The starting design was a nanobody directed at a PqqD family protein from Longimicrobium. It sat with its CDR3 stretched along one of the target's strands, reaching onto the neighboring helices, while its CDR1 lay against the target's N-terminal loop. All structures and binding effects described here were computed, not measured.

Target sequence: MLNLFRRGSAATAAAPGPEARFRHSPQVTSTREGDRTVLLDHRGGAYFGLDEVGTRLWELLGGGSSLNEVAGALAAEYDAPADVLRRDTIELVSRLRAAGLVVEG

Starting nanobody: QVQLVESGGGLVQAGGTLKLSCAASGSDPSITAMAWYRQAPGKQRELVASIYDDDTIEYADSVKGRFTISKDNAENTLYLRMNSLKPEDTAVYYCKAVQPLPHLIAVYWGQGTQVTVSS

Structure prediction before any mutation:
């Protein structure tokens, strides 16, 4: 039974590994607006907003950083617990992958 | 990824009733807010009604008392019942879903369904 308001835990693909690397999908246009980023999926019907931390993560991934390297960079740059930043990094990358905004490789 | 498909539009005389449906589907349909928007020719898209996961509901002033938004979580469907329709309600009606996550907001739109109210 499908629930429209069910929590968005990653229930589809396995979590990406700590050494996983991703690249931005060629199907996506990004536009920087101040410290935030808007992503438009050219396949239609969706757009995505990244806040400051999400924008930094997006840039690090596009530059070739692995998940571990992204989490480490965010922990060095932002005043939040490292385990929270790691968990949020894994979750955000999983969501970006599931939405087809990044491709592993 | 979430896909939204609207249906139930059509041609109706002023004073009539229509019920719009928006079926949501996808591998990860966790959504915290849904809404109906409309866009008349030559105008900007405007909010009609919204509903949140805590059942908070908001309506545009122009439709209060005439339109009712509701959801069916078991069928993953959003509804808009439109009563006492007026020619100025003529527009393409769009379903919107919002999924706020840490550091990411995903916004999905349907392709729209045409509502035409004749005088």
């Amino acid at each position: 039974m499908l629930n429209l308001f069910r929590r968005g835990s990653a229930a589809t693909a396995a979590a990406p590994g700590p050494e996983a690397r991703f690249r931005h999908s060629p199907q996506v246009t990004s536009t920087r607006e101040g410290d935030r980023t808007v992503l438009l999926d050219h396949r239609g019907g969706a757009y995505f907003g990244l806040d400051e931390v999400g924008t930094r993560l997006w840039e690090l991934l596009g530059g070739g950083s692995s998940l571990n390297e992204v989490a480490g960079a965010l922990a060095a740059e932002y005043d939040a617990p490292a385990d929270v930043l790691r968990r949020d990094t894994i979750e955000l990358v999983s969501r970006l992958r599931a939405a087809g905004l990044v491709v592993e490789g | 990824q979430v896909q939204l498909v609207e249906s139930g539009g059509g041609l109706v005389q002023a004073g009539g009733t229509l019920k719009l449906s928006c079926a949501a589907s996808g591998s990860d349909p966790s959504i915290t807010a849904m809404a109906w928007y409309r866009q008349a020719p030559g105008k900007q898209r405007e909010l009609v009604a919204s509903i949140y996961d805590d059942d908070t509901i908001e309506y545009a002033d122009s439709v209060k008392g005439r339109f009712t938004i509701s959801k069916d979580n078991a069928e993953n469907t959003l509804y808009l019942r439109m009563n006492s329709l007026k020619p100025e309600d003529t527009a393409v009606y769009y379903c919107k879903a919002v999924q706020p996550l840490p550091h990411l907001i995903a916004v999905y739109w349907g392709q729209g369904t045409q509502v035409t109210v004749s005088s």

Numbering ran sequentially along each chain, without an antibody scheme. The binder's His103, Ile105, Val107 and Trp109 made backbone hydrogen bonds to target Asp51, Gly49, Tyr47 and Gly45, respectively, much as strands pair in a sheet. Binder Leu104 rested on target Phe48, Leu50 and Leu92. In CDR1, Asp28 formed a salt bridge with target Arg95, and Met34 lay on target Leu4. Each candidate carried substitutions in the incumbent, the best binder up to that point.

The first candidate combined p.Ile31Met, p.Gln99Leu and p.Ile105Thr, and its predicted binding was about as strong as the incumbent's. Met31 packed on target Phe5, which isoleucine had only brushed, but Leu99 lost glutamine's faint touch on target Arg95, and binder Asn76 stopped packing on target Leu4. Thr105 kept the bond to target Gly49, a main-chain interaction that needs no particular side chain. The starting design stayed.

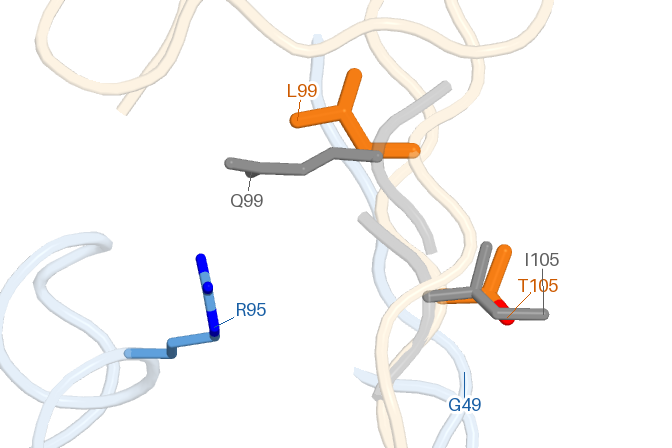
Substitutions p.Ile105Thr and p.Gln99Leu near target Gly49 and Arg95, with old side chains gray, new ones orange and target residues blue. These views use one predicted model apiece and draw its polar contacts as dashes; some don't hold up in repeat predictions, and the text doesn't count them.

Upon p.Ile31Met, p.Pro102Lys, p.Ile105Val and p.Ala106Pro, the complex was predicted to form less readily. No reliable pose emerged, so there were no new contacts to read. Ala106 had rested on target Phe48 within the paired strand, where proline, with its constrained backbone, is generally a poor fit. That made it a suspect, though it was not tested alone.

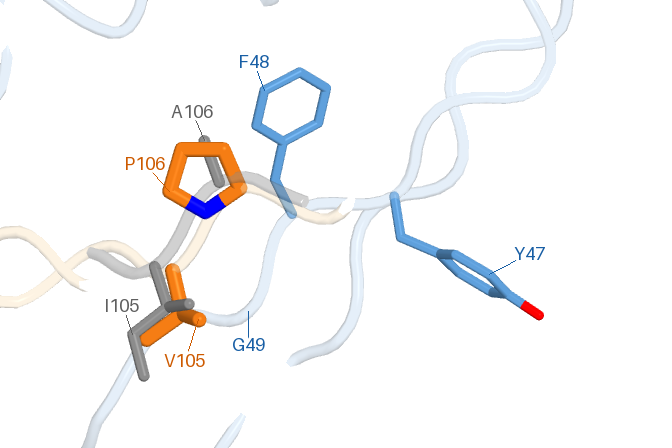
Substitutions p.Ile105Val and p.Ala106Pro beside target Tyr47, Phe48 and Gly49.

Against the target, the p.Pro29Ile form was modelled to perform on a par with the incumbent, and was not kept. The CDR1 proline had packed on target Leu2, whereas isoleucine found no lasting partner. The pose shifted, costing binder Asp28 its salt bridge and Asn76 its packing on target Leu4. The contacts did not explain why these losses were tolerated.

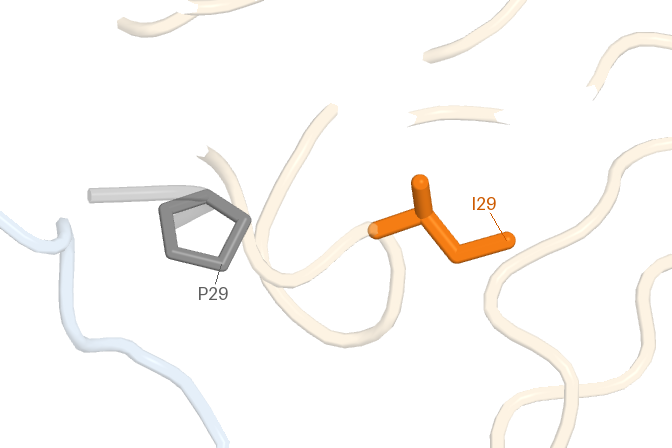
Substitution p.Pro29Ile, with the old binder laid onto the new pose and no target residue close enough to draw.

The takeaway for p.Asp53Asn, p.Pro102Glu, p.Ile105Val and p.Tyr108Leu was that predicted binding deteriorated sharply. The complex could not be placed with confidence. Asp53, in CDR2, had been idle, but Tyr108 had covered target Ala46 and Pro102 had grazed target Leu92. Losing the aromatic ring or bringing an acid near target Asp88 might each have hurt.

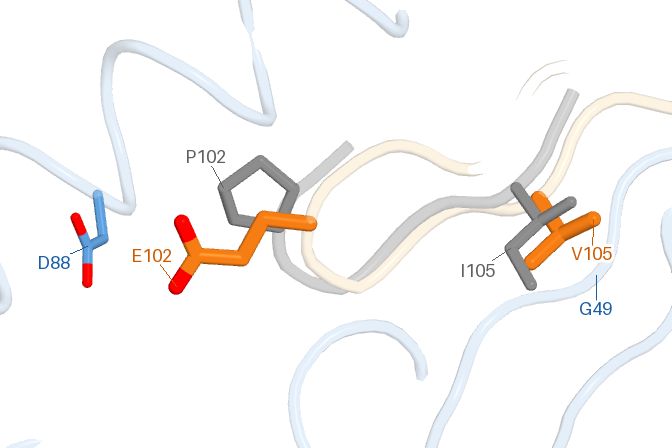
Substitutions p.Ile105Val and p.Pro102Glu with target Gly49 and Asp88.

In the variant with p.Ser30Phe, p.Asp53Leu, p.His103Thr and p.Leu104His, the computed bond with the target was far weaker, and the pose was again uncertain. His103 had hydrogen-bonded to target Asp51 and packed against target Val53 and Asp88, while Leu104 had covered a hydrophobic patch. A short threonine and a polar histidine plausibly served these neighboring sites poorly, although the other two substitutions may have contributed.

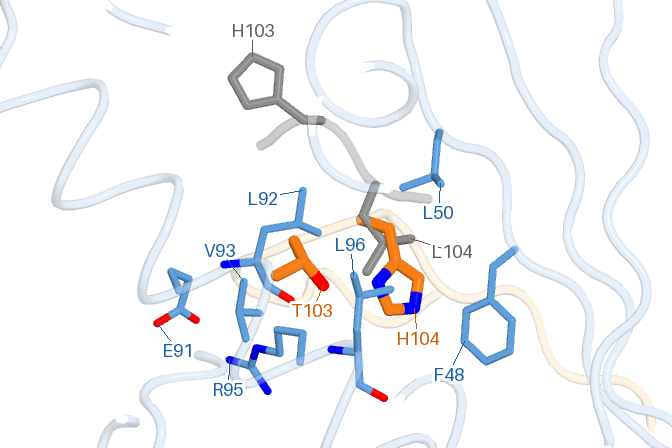
Substitutions p.His103Thr and p.Leu104His laid onto the earlier design's pose, near target Phe48, Leu50, Leu92 and Arg95.

Upon p.Ile31Met, p.Met34Leu, p.Leu104Ile and p.Ile105Thr, the complex was predicted to form more readily. Met31 again reached target Phe5, Leu34 stayed on target Leu4, and Ile104 and Thr105 retained their predecessors' partners. Isoleucine and threonine both branch at the beta carbon and favor extended backbones, which may have suited the strand. Met31 and Thr105 had brought no net gain in the first candidate, but no single substitution could be credited. All four entered the new incumbent.

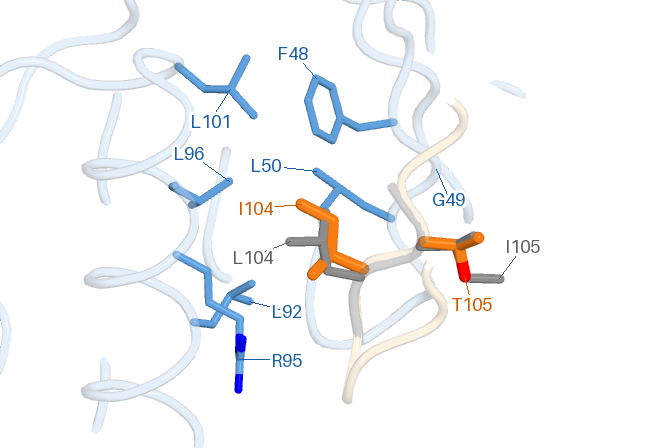
Substitutions p.Leu104Ile and p.Ile105Thr against target Phe48, Gly49, Leu50 and Leu92.

The form bearing p.Ser27Pro, p.Pro29Lys and p.Tyr52Arg was expected to perform about as well as the incumbent, which stayed. Position 27 lost a light touch on target Ala10, position 29 traded a graze of target Phe5 for one of Leu2, and position 52 remained unengaged. The pose moved, and binder His103 lost a hydrogen bond to target Asp88. These peripheral positions apparently tolerated very different side chains.

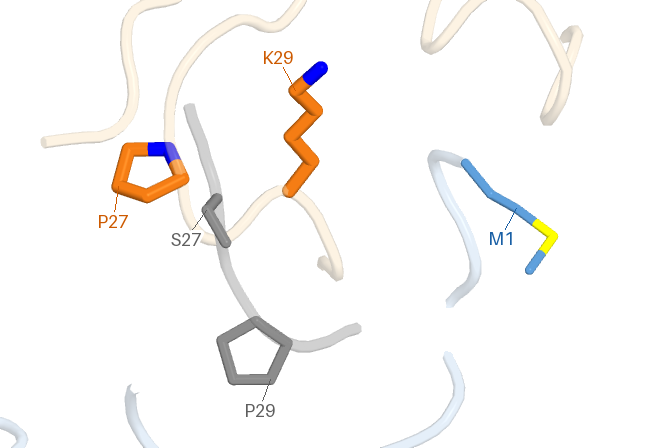
Substitutions p.Pro29Lys and p.Ser27Pro near target Met1, with the old binder laid onto the new pose.

For p.Ser30Ile, p.Leu34Phe and p.Ile104Thr, the message was a steep fall in predicted binding, with no trustworthy pose. Threonine kept isoleucine's branching but offered a hydroxyl to the greasy surface of target Phe48, Leu50 and Leu92. Phenylalanine might also have been too bulky where binder Leu34 had met target Leu4. Neither idea was isolated.

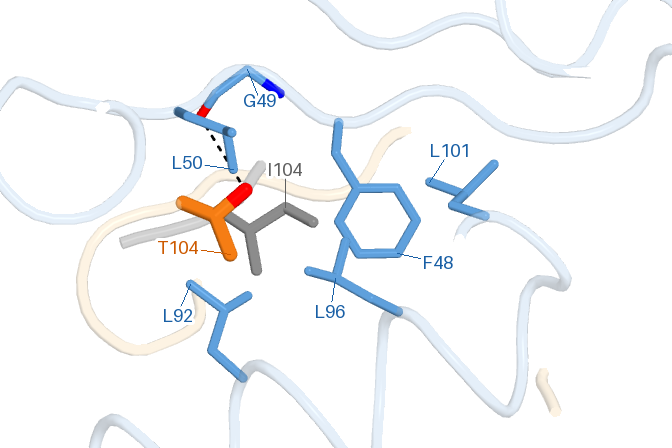
Substitution p.Ile104Thr among target Phe48, Leu50, Leu92 and Leu96.

With p.Pro29Val, p.Thr32Ser and p.Ala33Glu, all in CDR1, the modelled bond was stronger than in the incumbent. Val29 brushed target Arg95 instead of Phe5, and positions 32 and 33, previously disengaged, now skimmed target Leu4. Binder Ser30 gained a hydrogen bond to target Asn3. Such light contacts suggested a resettling of the loop more than a new anchor. All three substitutions were carried forward.

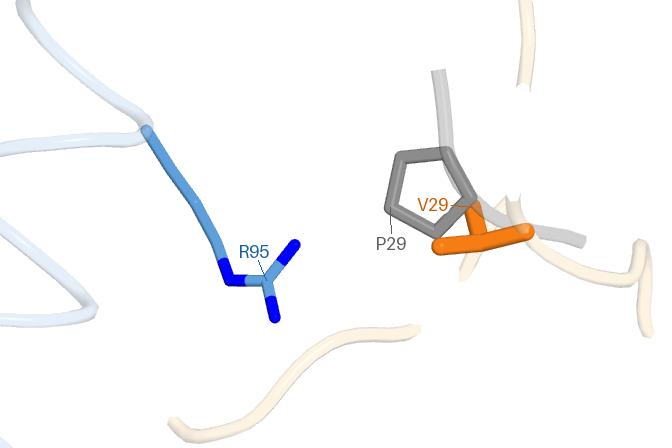
Substitution p.Pro29Val near target Arg95.

Upon p.Pro100Lys alone, the complex was computed to form more readily. The CDR3 proline had had no steady partner, and lysine only grazed target Leu2. Elsewhere, binder Tyr108 gained packing on target Phe48, while Ser30 lost its packing on target Asn3. Removing proline's constraint may have let the strand seat better, since no salt bridge appeared to account for the gain. This candidate became the incumbent.

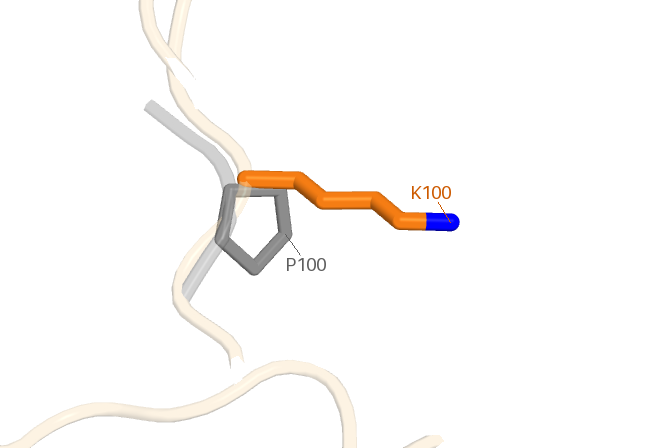
Substitution p.Pro100Lys, with no target residue close enough to draw.

The p.Glu58Asn form was predicted to match the incumbent. Neither side chain at this CDR2 position engaged the target, so removing the charge seemed immaterial, and glutamate stayed.

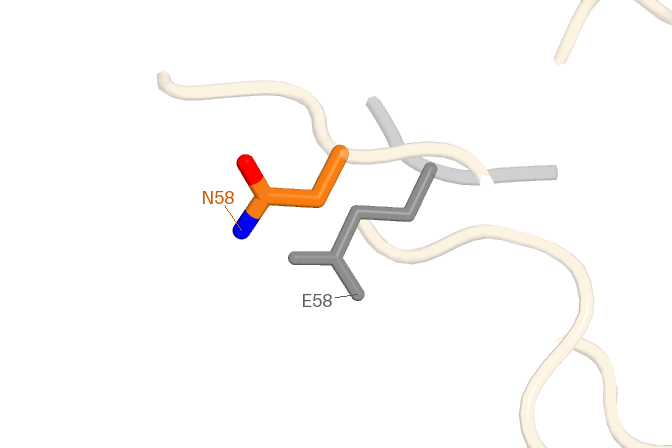
Substitution p.Glu58Asn, with no target residue within drawing range.

The upshot of p.Ser30Met, p.Leu34Asp, p.Ile104Val and p.Thr105Ser was that expected binding deteriorated greatly. Ser105 held its backbone bond, but Met30 lost serine's light contacts with the target's N-terminal loop, and charged Asp34 abandoned target Leu4 and Phe5. The smaller Val104 no longer reached target Phe48. The pose shifted and binder Asp28 lost its salt bridge. Thinning both hydrophobic contacts at once was a likely cause.

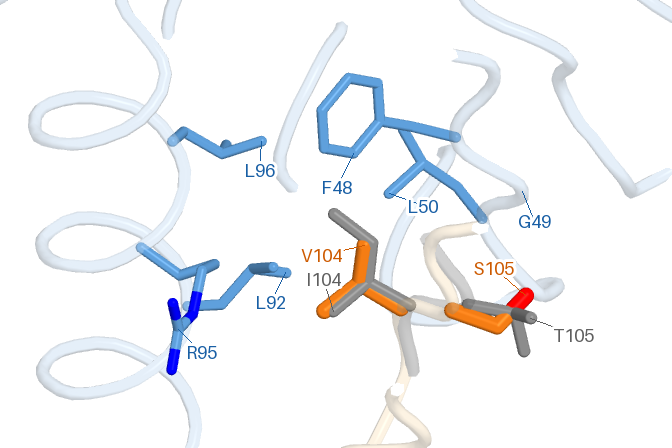
Substitutions p.Ile104Val and p.Thr105Ser by target Phe48, Gly49, Leu50 and Leu92.

In the variant carrying p.Ser32Asn, p.Gln99Leu and p.Ile104Leu, the predicted bond was weaker than in the incumbent. Leu104 touched the same partners as isoleucine, Asn32 remained marginal, and Leu99 lost glutamine's slight contacts with target Leu2 and Arg95. Packing around the target's N-terminal loop was reshuffled, and binder His103 lost its hydrogen bond to target Asp88. The result fitted a preference for isoleucine at 104 without proving one.

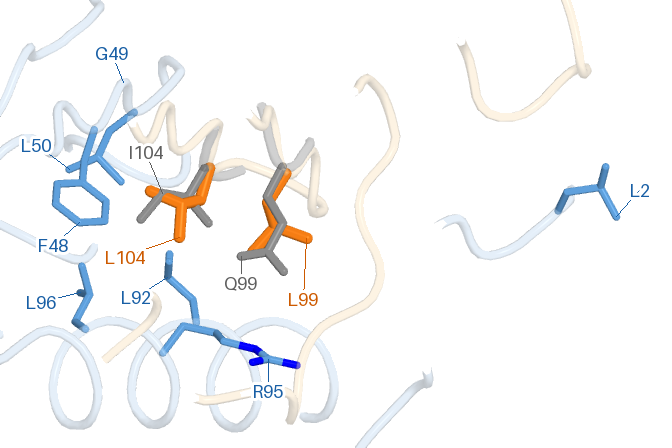
Substitutions p.Ile104Leu and p.Gln99Leu with target Leu2, Phe48, Leu50, Leu92 and Arg95.

Upon p.Asp53Val, p.Asp55Thr, p.Pro102Ser and p.His103Leu, the modelled complex formed far less readily. Leu103 kept the backbone bond and packed well, but could not replace histidine's side-chain hydrogen bonds to target Asp51 and Asp88. Val53 moved to target Met1, giving up aspartate's contacts with target Asn3 and Leu4. Thr55 and Ser102 touched little or nothing. Packing alone was probably a poor exchange for those polar interactions.

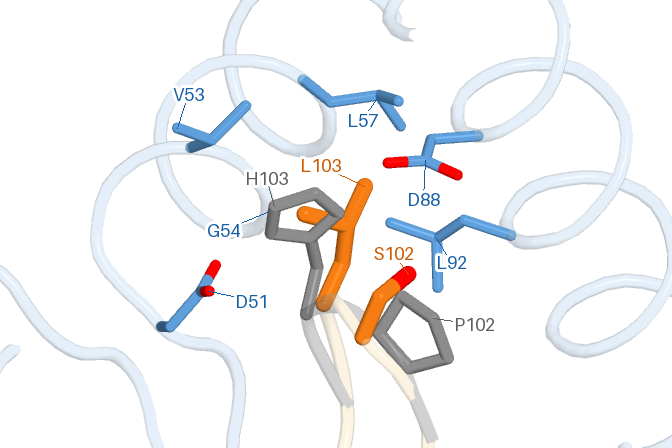
Substitutions p.His103Leu and p.Pro102Ser near target Asp51, Val53, Asp88 and Leu92.

The p.Gln99Asp form was computed to perform worse than the incumbent. Aspartate made a salt bridge with target Arg95, which glutamine had merely brushed. However, binder Asp28 lost its own bridge to that arginine, and binder Tyr108 and Gln1 stopped packing on target Phe48 and Ala99, respectively. The new charge seemed to displace an existing partner rather than add one.

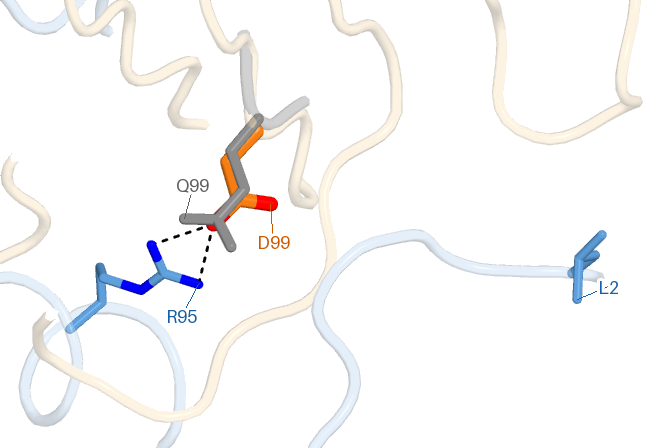
Substitution p.Gln99Asp with target Leu2 and Arg95.

The verdict on p.Ser27Ala, p.Thr105Asn and p.Ala106Asp was a large drop in predicted binding. Ala27 only skimmed target Gly8, and Asn105 preserved the backbone bond. Asp106 still lay on target Phe48 and now bridged to target Arg95, which also gained a hydrogen bond from binder Tyr108. Once more, binder Asp28 lost its bridge. A charge against the aromatic ring may have been costly, as may asparagine's weak preference for strands.

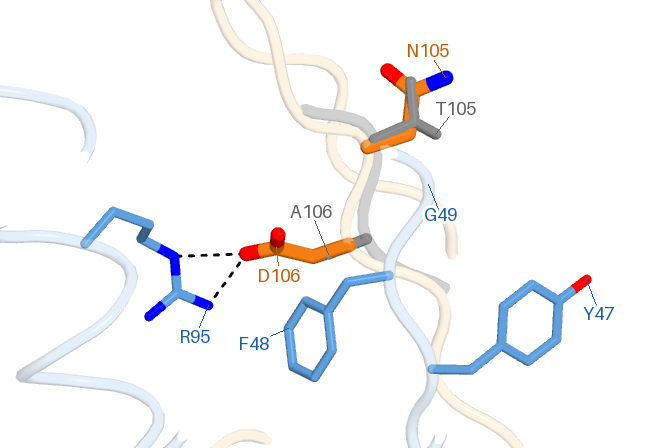
Substitutions p.Thr105Asn and p.Ala106Asp beside target Tyr47, Phe48, Gly49 and Arg95.

The best design was therefore the tenth candidate, carrying p.Pro29Val, p.Ile31Met, p.Thr32Ser, p.Ala33Glu, p.Met34Leu, p.Pro100Lys, p.Leu104Ile and p.Ile105Thr. It was predicted to bind far better than the start, through a confidently modelled interface.

Final nanobody: QVQLVESGGGLVQAGGTLKLSCAASGSDVSMSELAWYRQAPGKQRELVASIYDDDTIEYADSVKGRFTISKDNAENTLYLRMNSLKPEDTAVYYCKAVQKLPHITAVYWGQGTQVTVSS

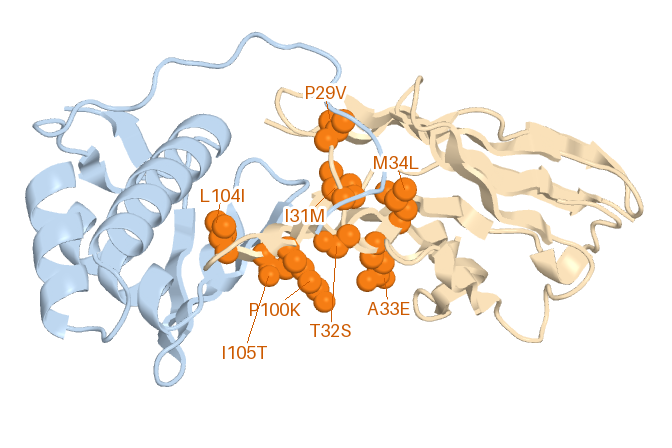
The whole final complex, with the target pale blue, the binder pale orange and side chains that differ from the start as orange spheres.

The predictions favored a binder whose residues 103 to 109 paired, backbone to backbone, with the target from Gly45 to Asp51. Along that stretch they favored histidine at 103 for target Asp51 and Asp88, and a full-sized aliphatic residue at 104 for target Phe48, Leu50 and Leu92. Strand-friendly threonine at 105, small uncharged alanine at 106, valine at 107 and aromatic tyrosine at 108 completed it, with lysine preferred over proline at 100.

They also favored a cradle for target Leu4 and Phe5, built from binder Val29, Met31, Leu34, Asp53 and nearby framework residues, and a single acid, binder Asp28, for target Arg95. A rival acid at 99 was disfavored on its own. On the less certain evidence of combined substitutions, the things to avoid were replacing His103, small or polar residues at 104, bulk or charge at 34, and proline or aspartate at 106.